Scientist: The target is a winged helix-turn-helix transcriptional regulator from Pseudomonadota: MKAIAHPLRLKILCVLGEDQVSVQEIVEAVGTSQSNISQHLAILRDKGILSARKDANRVFYRVSDRRTLRLILLMREVFCGIPAPT

The starting design is a nanobody, numbered sequentially along its chain: QVQLVESGGGLVQAGGSLRLSCAASGRYSSLKDAGWFRQAPGKEREFVAAIRLRIGSTYYADSVKGRFTISRDNAKNTVYLQMNSLKPEDTAVYYCAAAESSRSLGDGPDDYDYWGQGTQVTVSS

Here is the predicted structure of the unmutated complex.
């Protein structure tokens, strides 16, 4: 869990959720530079938390670590600030 | 288990605007992506725009970029397509589509699980 202790990496994980999200979408949603986002994505990928897939000229990331995904989904209202659907 | 109903189509002069709505009934919360496609007579169904319902990120066909805006209101279970600067070549039946899976914010019709019946948009010169 040390890899997700960084505020920016937590934001990235919240944006990803259970979805596959492009790098550009992550940059837009988190609101920092693409180089900063790419650096954190590489850290999370190297630790086995994320996997990447290329589709045409876009790169998509998803949470591939099952424990991390369960944590995000269980705590998404508290940590991610995304309201649950009613 | 989701039904989609489009509305807001009609006849409009070139340069005009229309706003399409797509109301979803059933388990809206199970949906991850929504999009708009269109089909002119004698042509294949063409991607127009897509939105991720959770985070609101969007993707547009080049032919409509800058003129059309997709949006959603998750509290009303509704997706919108604001169409500005309409051209005769925008004439088509517009279909709302939605997906329970999100593999990519996709421009292919095979990525969508549910489809509306369509609403006619006619742009006269």

How does it sit on the target?

Colleague: It has no reliable pose, so its residues have no assignable contacts. All structures and outcomes here are computed, not measured.

Scientist: The first step is R54->Y/S102->Y, in the binder's CDR2 and CDR3 loops. What do two tyrosines do?

Colleague: Predicted affinity is lower than for the start. The added rings yield no settled pose, so contacts cannot explain the drop.

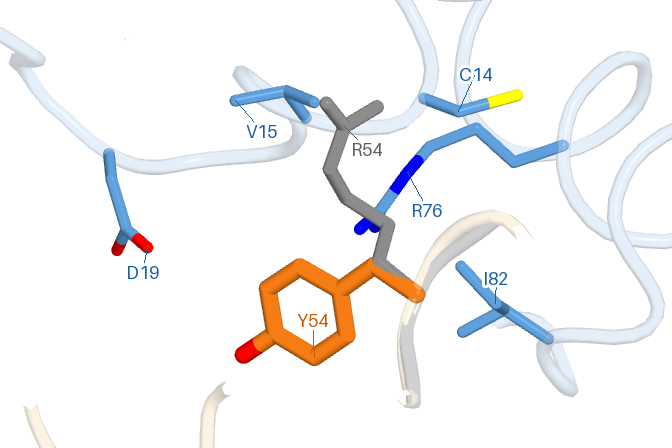
R54->Y near target C14, V15, D19, R76 and I82, with the old binder overlaid on the new pose, the old side chain gray, the new orange and target residues blue. Here and below, any dashes link polar atoms that lie close in one sampled model; the text counts only contacts that most of the models share.

Scientist: What about I55->Y/S104->D, putting a ring in CDR2 and an acid in CDR3?

Colleague: That pair underperforms in silico, and the placement stays uncertain.

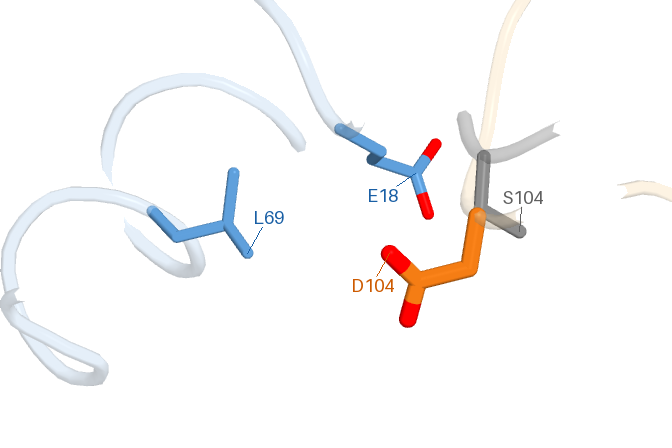
S104->D near target E18 and L69, with the old binder overlaid on the new pose.

Scientist: R54->V/S104->A trades a charge and a hydroxyl for small nonpolar groups. How does it fare?

Colleague: Computed binding goes down, with no dependable interface to interpret.

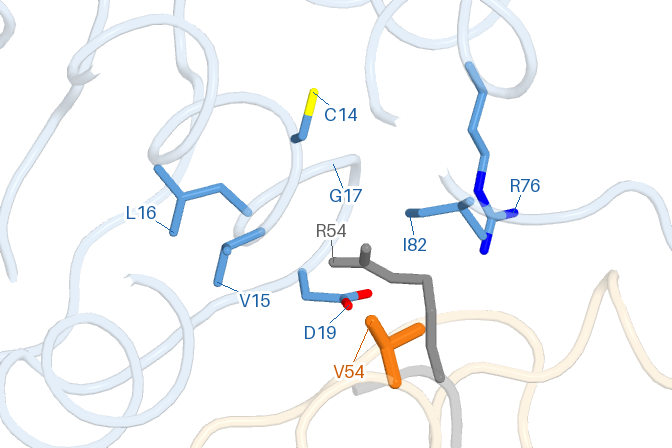
R54->V beside target C14 to G17, D19, R76 and I82.

Scientist: And larger hydrophobic groups, with I55->W/Y59->F/S104->M?

Colleague: They are inferior by the score. Such groups help when buried against a matching surface, and no clear fit emerges.

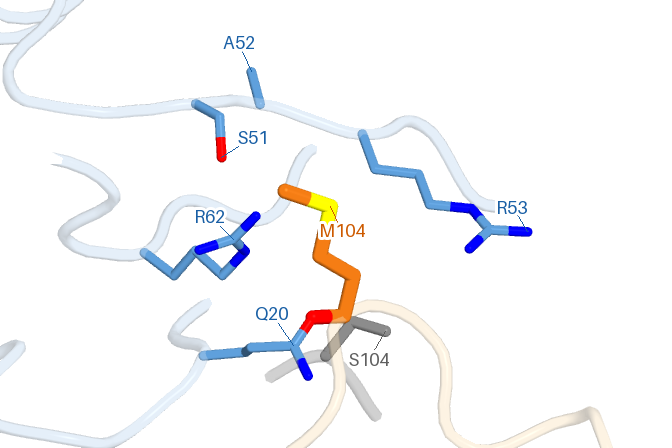
S104->M near target Q20, R53 and R62, with the old binder superimposed.

Scientist: R52->L/R103->W removes a positive charge from both CDR2 and CDR3. What follows?

Colleague: The swap is computed to be unfavorable, and the nanobody still has no definite site.

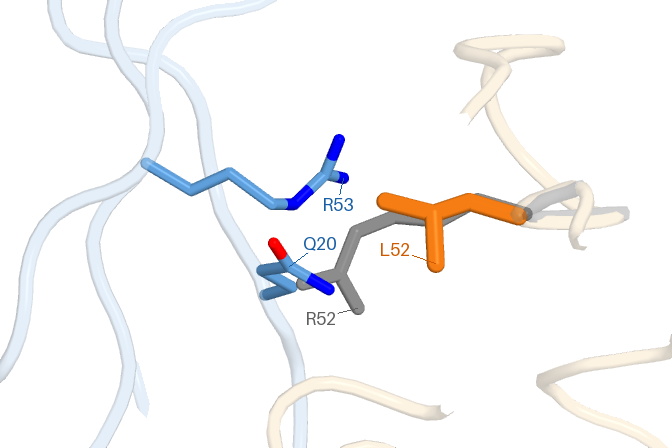
R52->L near target Q20 and R53, with the old binder superimposed.

Scientist: Suppose CDR3 alone takes two tyrosines, R103->Y/L105->Y?

Colleague: This underperforms the start in silico. Where the rings would rest is unresolved.

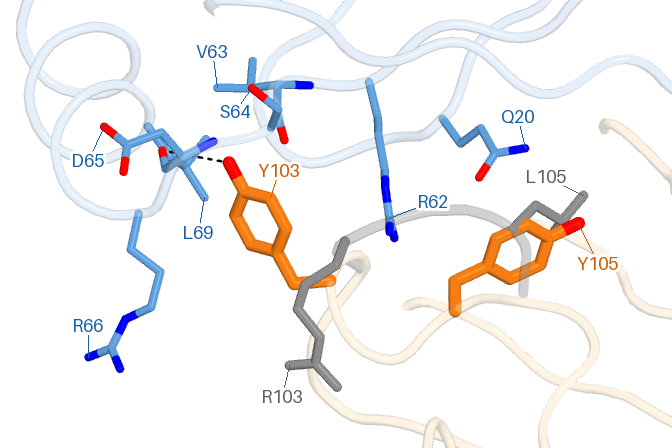
R103->Y/L105->Y near target Q20, R62 to R66 and L69, with the old binder overlaid.

Scientist: R52->K/S104->V keeps the CDR2 charge and adds a branched side chain to CDR3. Does that matter?

Colleague: Predicted affinity is lower. Lysine offers fewer hydrogen bonds than arginine, but no trustworthy pose ties that to the result.

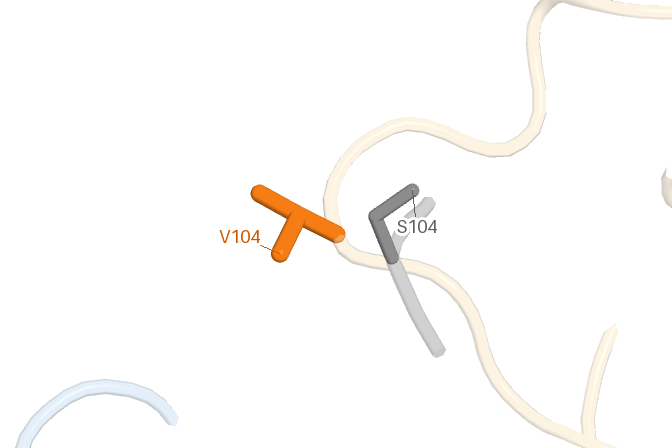
S104->V with the old binder overlaid and no target residue close enough to draw.

Scientist: What of S57->H/Y59->F, adding an imidazole and removing a hydroxyl in CDR2?

Colleague: It is inferior to the start by the score, with neither ring reliably placed.

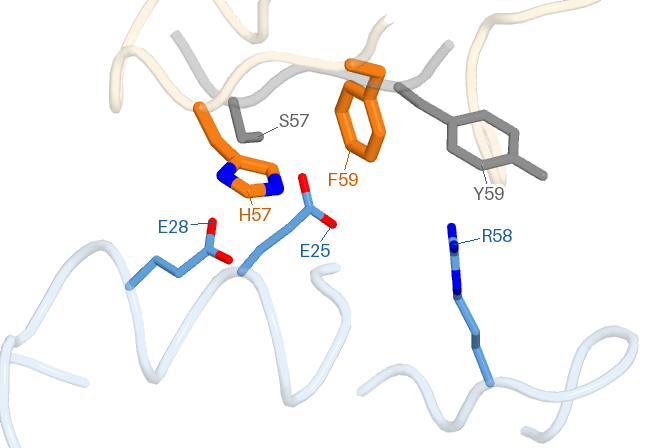
S57->H/Y59->F beside target E25, E28 and R58.

Scientist: And flexibility plus an acid at those positions, S57->G/Y59->E?

Colleague: Computed binding goes down here too, and the orientation remains in doubt.

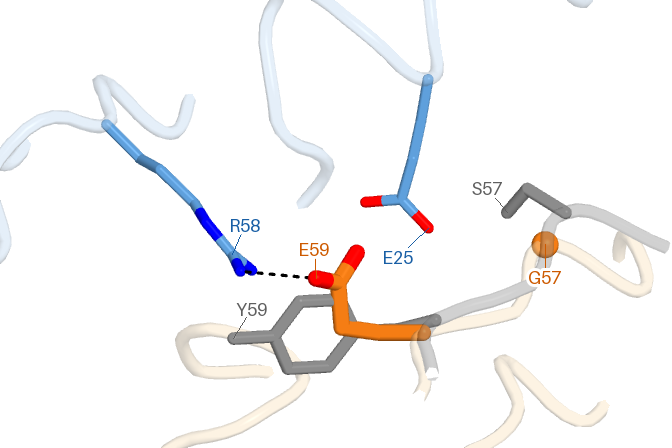
S57->G/Y59->E beside target E25 and R58.

Scientist: K32->R/I55->K/S102->H alters all three loops and adds positive charge. What happens?

Colleague: The combination is computed to be unfavorable, without firm contacts to say why.

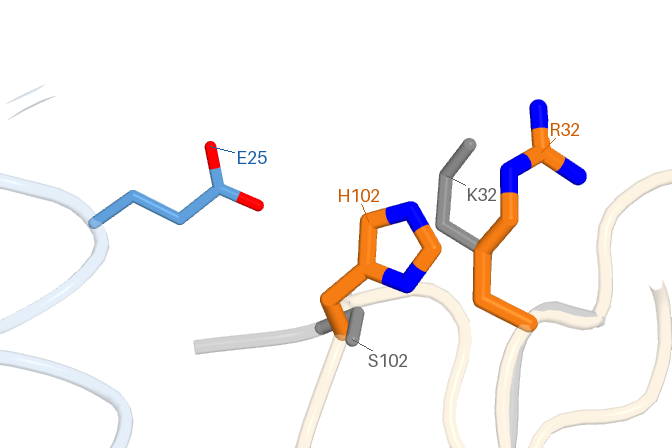
K32->R and S102->H with target E25, the old binder superimposed.

Scientist: How about R54->Y/Y59->E, making CDR2 more negative?

Colleague: It underperforms in silico, again lacking a credible pose.

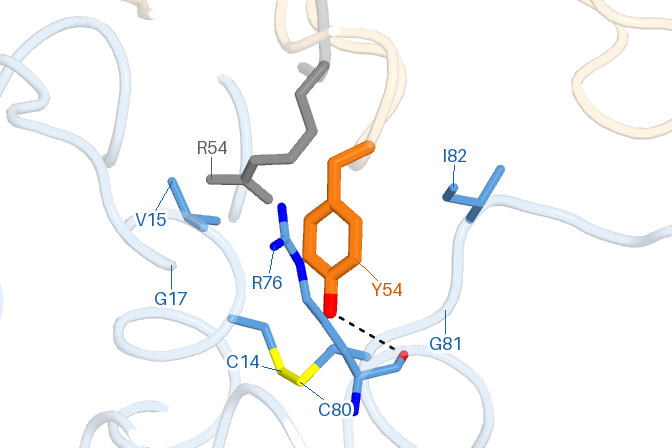
R54->Y among target C14, V15, G17, R76 and C80 to I82.

Scientist: And R54->K/Y59->I/S104->T, which preserves charge and adds two branched side chains?

Colleague: Predicted affinity is lower and the placement unresolved. The start remains the best design so far.

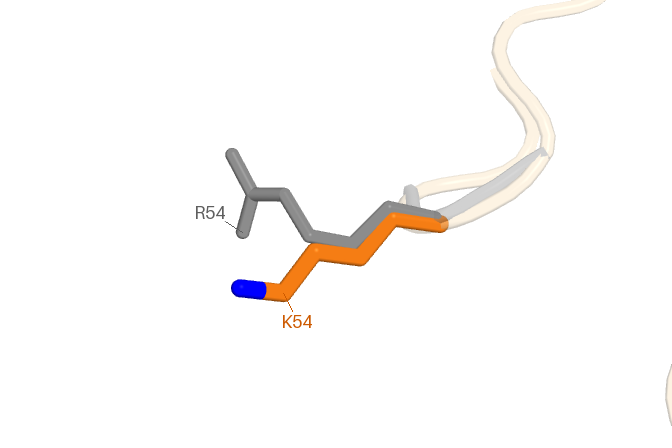
R54->K with the old binder overlaid and no target residue within drawing range.

Scientist: Y59->H/L105->I/G108->R shrinks a CDR2 ring, reshapes a CDR3 leucine and replaces a glycine with arginine. What results?

Colleague: It outperforms the start in silico, so all three changes carry forward. There is now a defined pose: binder I105 rests against target E25, R58 and F60, and binder R108 forms a salt bridge with target D55. Binder H59 has no consistent partner. Packing plus a charge pair plausibly anchors CDR3, though no change is tested alone.

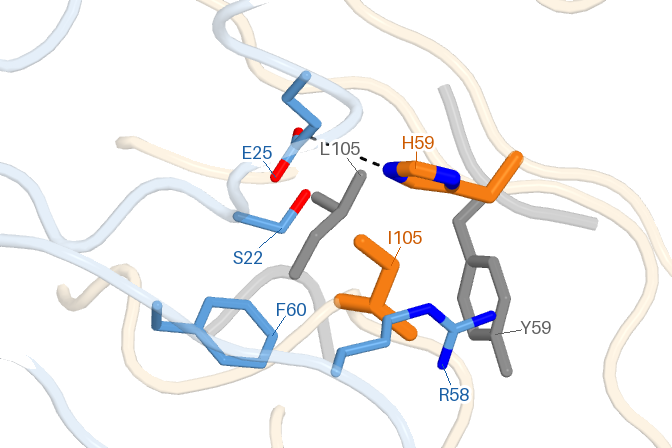
L105->I and Y59->H with target S22, E25, R58 and F60.

Scientist: Next is D107->E/P109->L in CDR3. What do the old residues touch, and how does it go?

Colleague: Binder D107 only grazes target R58, and P109 has no lasting contact. Computed binding goes up, making this the best design so far. Binder E107 forms a salt bridge with target R58, while L109 stays unengaged and binder K32 loses its bridge to target E18. Glutamate's extra methylene may supply the needed reach, but removing proline could also relax the loop.

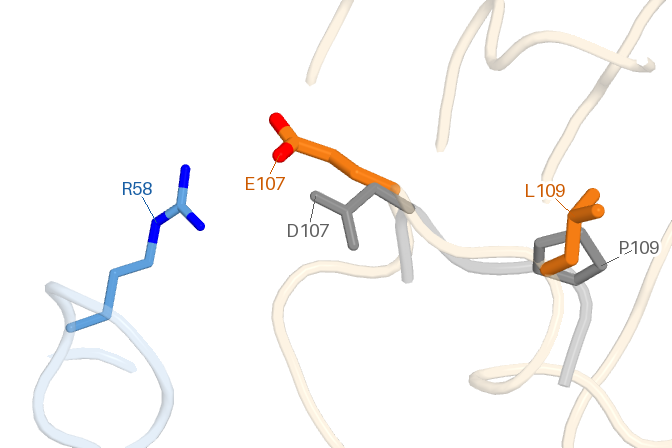
D107->E/P109->L with target R58.

Scientist: What does R54->F/S102->Y replace on this design, and to what effect?

Colleague: Binder R54 hydrogen-bonds to the backbone of target C14, V15 and L16 and pairs with target D19. The backbone of binder S102 hydrogen-bonds to target Q20. With the changes, predicted affinity is far lower, so neither is kept. The pose becomes uncertain again. Arginine likely suits this helix end by donating hydrogen bonds to exposed carbonyls beside an acid, which phenylalanine cannot do. The tyrosine may share the blame.

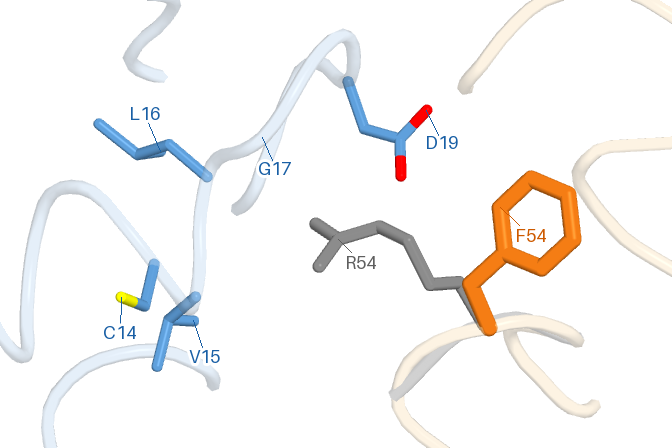
R54->F beside target C14 to G17 and D19, with the variant laid onto the earlier design's pose.

Scientist: And D33->N/T58->V, in CDR1 and CDR2?

Colleague: Neither old residue touches the target steadily. The variant is far superior by the score to the best design so far, and both changes stay. The new residues have no steady contacts either, but others shift. Binder S102 gains packing against target D19 and a hydrogen bond to the target's Q20 backbone. Binder S104 loses its hydrogen bond to target D55, and binder R103 comes near the like-charged target R53. These mixed shifts don't readily explain so large a gain. Removing a negative charge and a hydroxyl may help the loops settle.

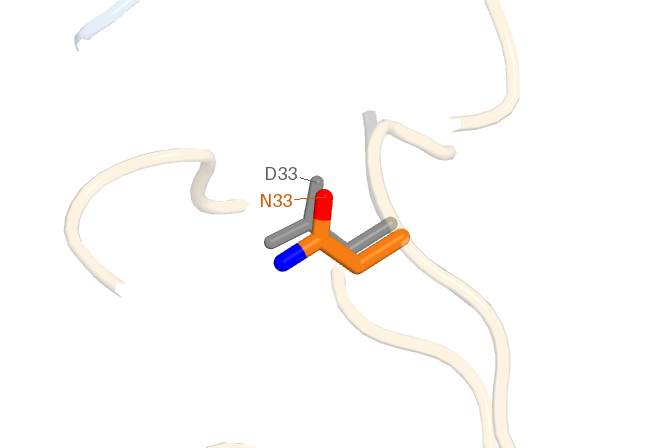
D33->N, with no target residue near enough to draw.

Scientist: Which design comes out best overall?

Colleague: The one carrying D33->N/T58->V/Y59->H/L105->I/D107->E/G108->R/P109->L: QVQLVESGGGLVQAGGSLRLSCAASGRYSSLKNAGWFRQAPGKEREFVAAIRLRIGSVHYADSVKGRFTISRDNAKNTVYLQMNSLKPEDTAVYYCAAAESSRSIGERLDDYDYWGQGTQVTVSS

Its predicted affinity is far higher than the start's, and its interface is modelled with confidence.

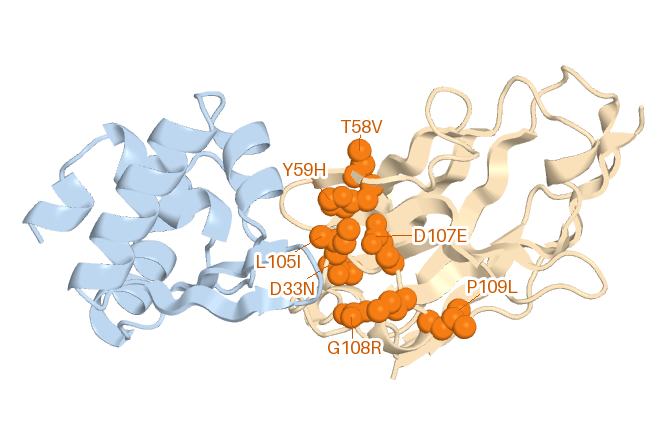
The whole final complex, with the target pale blue, the binder pale orange and side chains that differ from the start as orange spheres.

Scientist: So what does this target want from a binder?

Colleague: The predictions favor matched charges and hydrogen bonds around a small packing patch. In CDR2, that means arginine at 54 for the target's C14 to L16 backbone and D19, an acid that binder K32 also pairs with. Target E25 takes a salt bridge from binder R52 and hydrogen bonds from the polar S57 and, in the final model, H59. Binder R52 also reaches the target's Q20 backbone.

In CDR3, they favor a small polar residue at 102 beside target D19 and Q20, and isoleucine at 105 against target R58 and F60. Glutamate at 107 pairs with target R58, and arginine at 108 with target D55. Binder R103 packs against target R53 and hydrogen-bonds to it through its own backbone, despite their like charges. Binder N33 and V58 are favored as a pair, apparently indirectly.

Above all, the predictions argue against putting aromatic rings at binder 54 and 102 together. Every variant replacing binder R52, R54 or S104 also underperforms in silico, though always alongside other changes and without a reliable pose.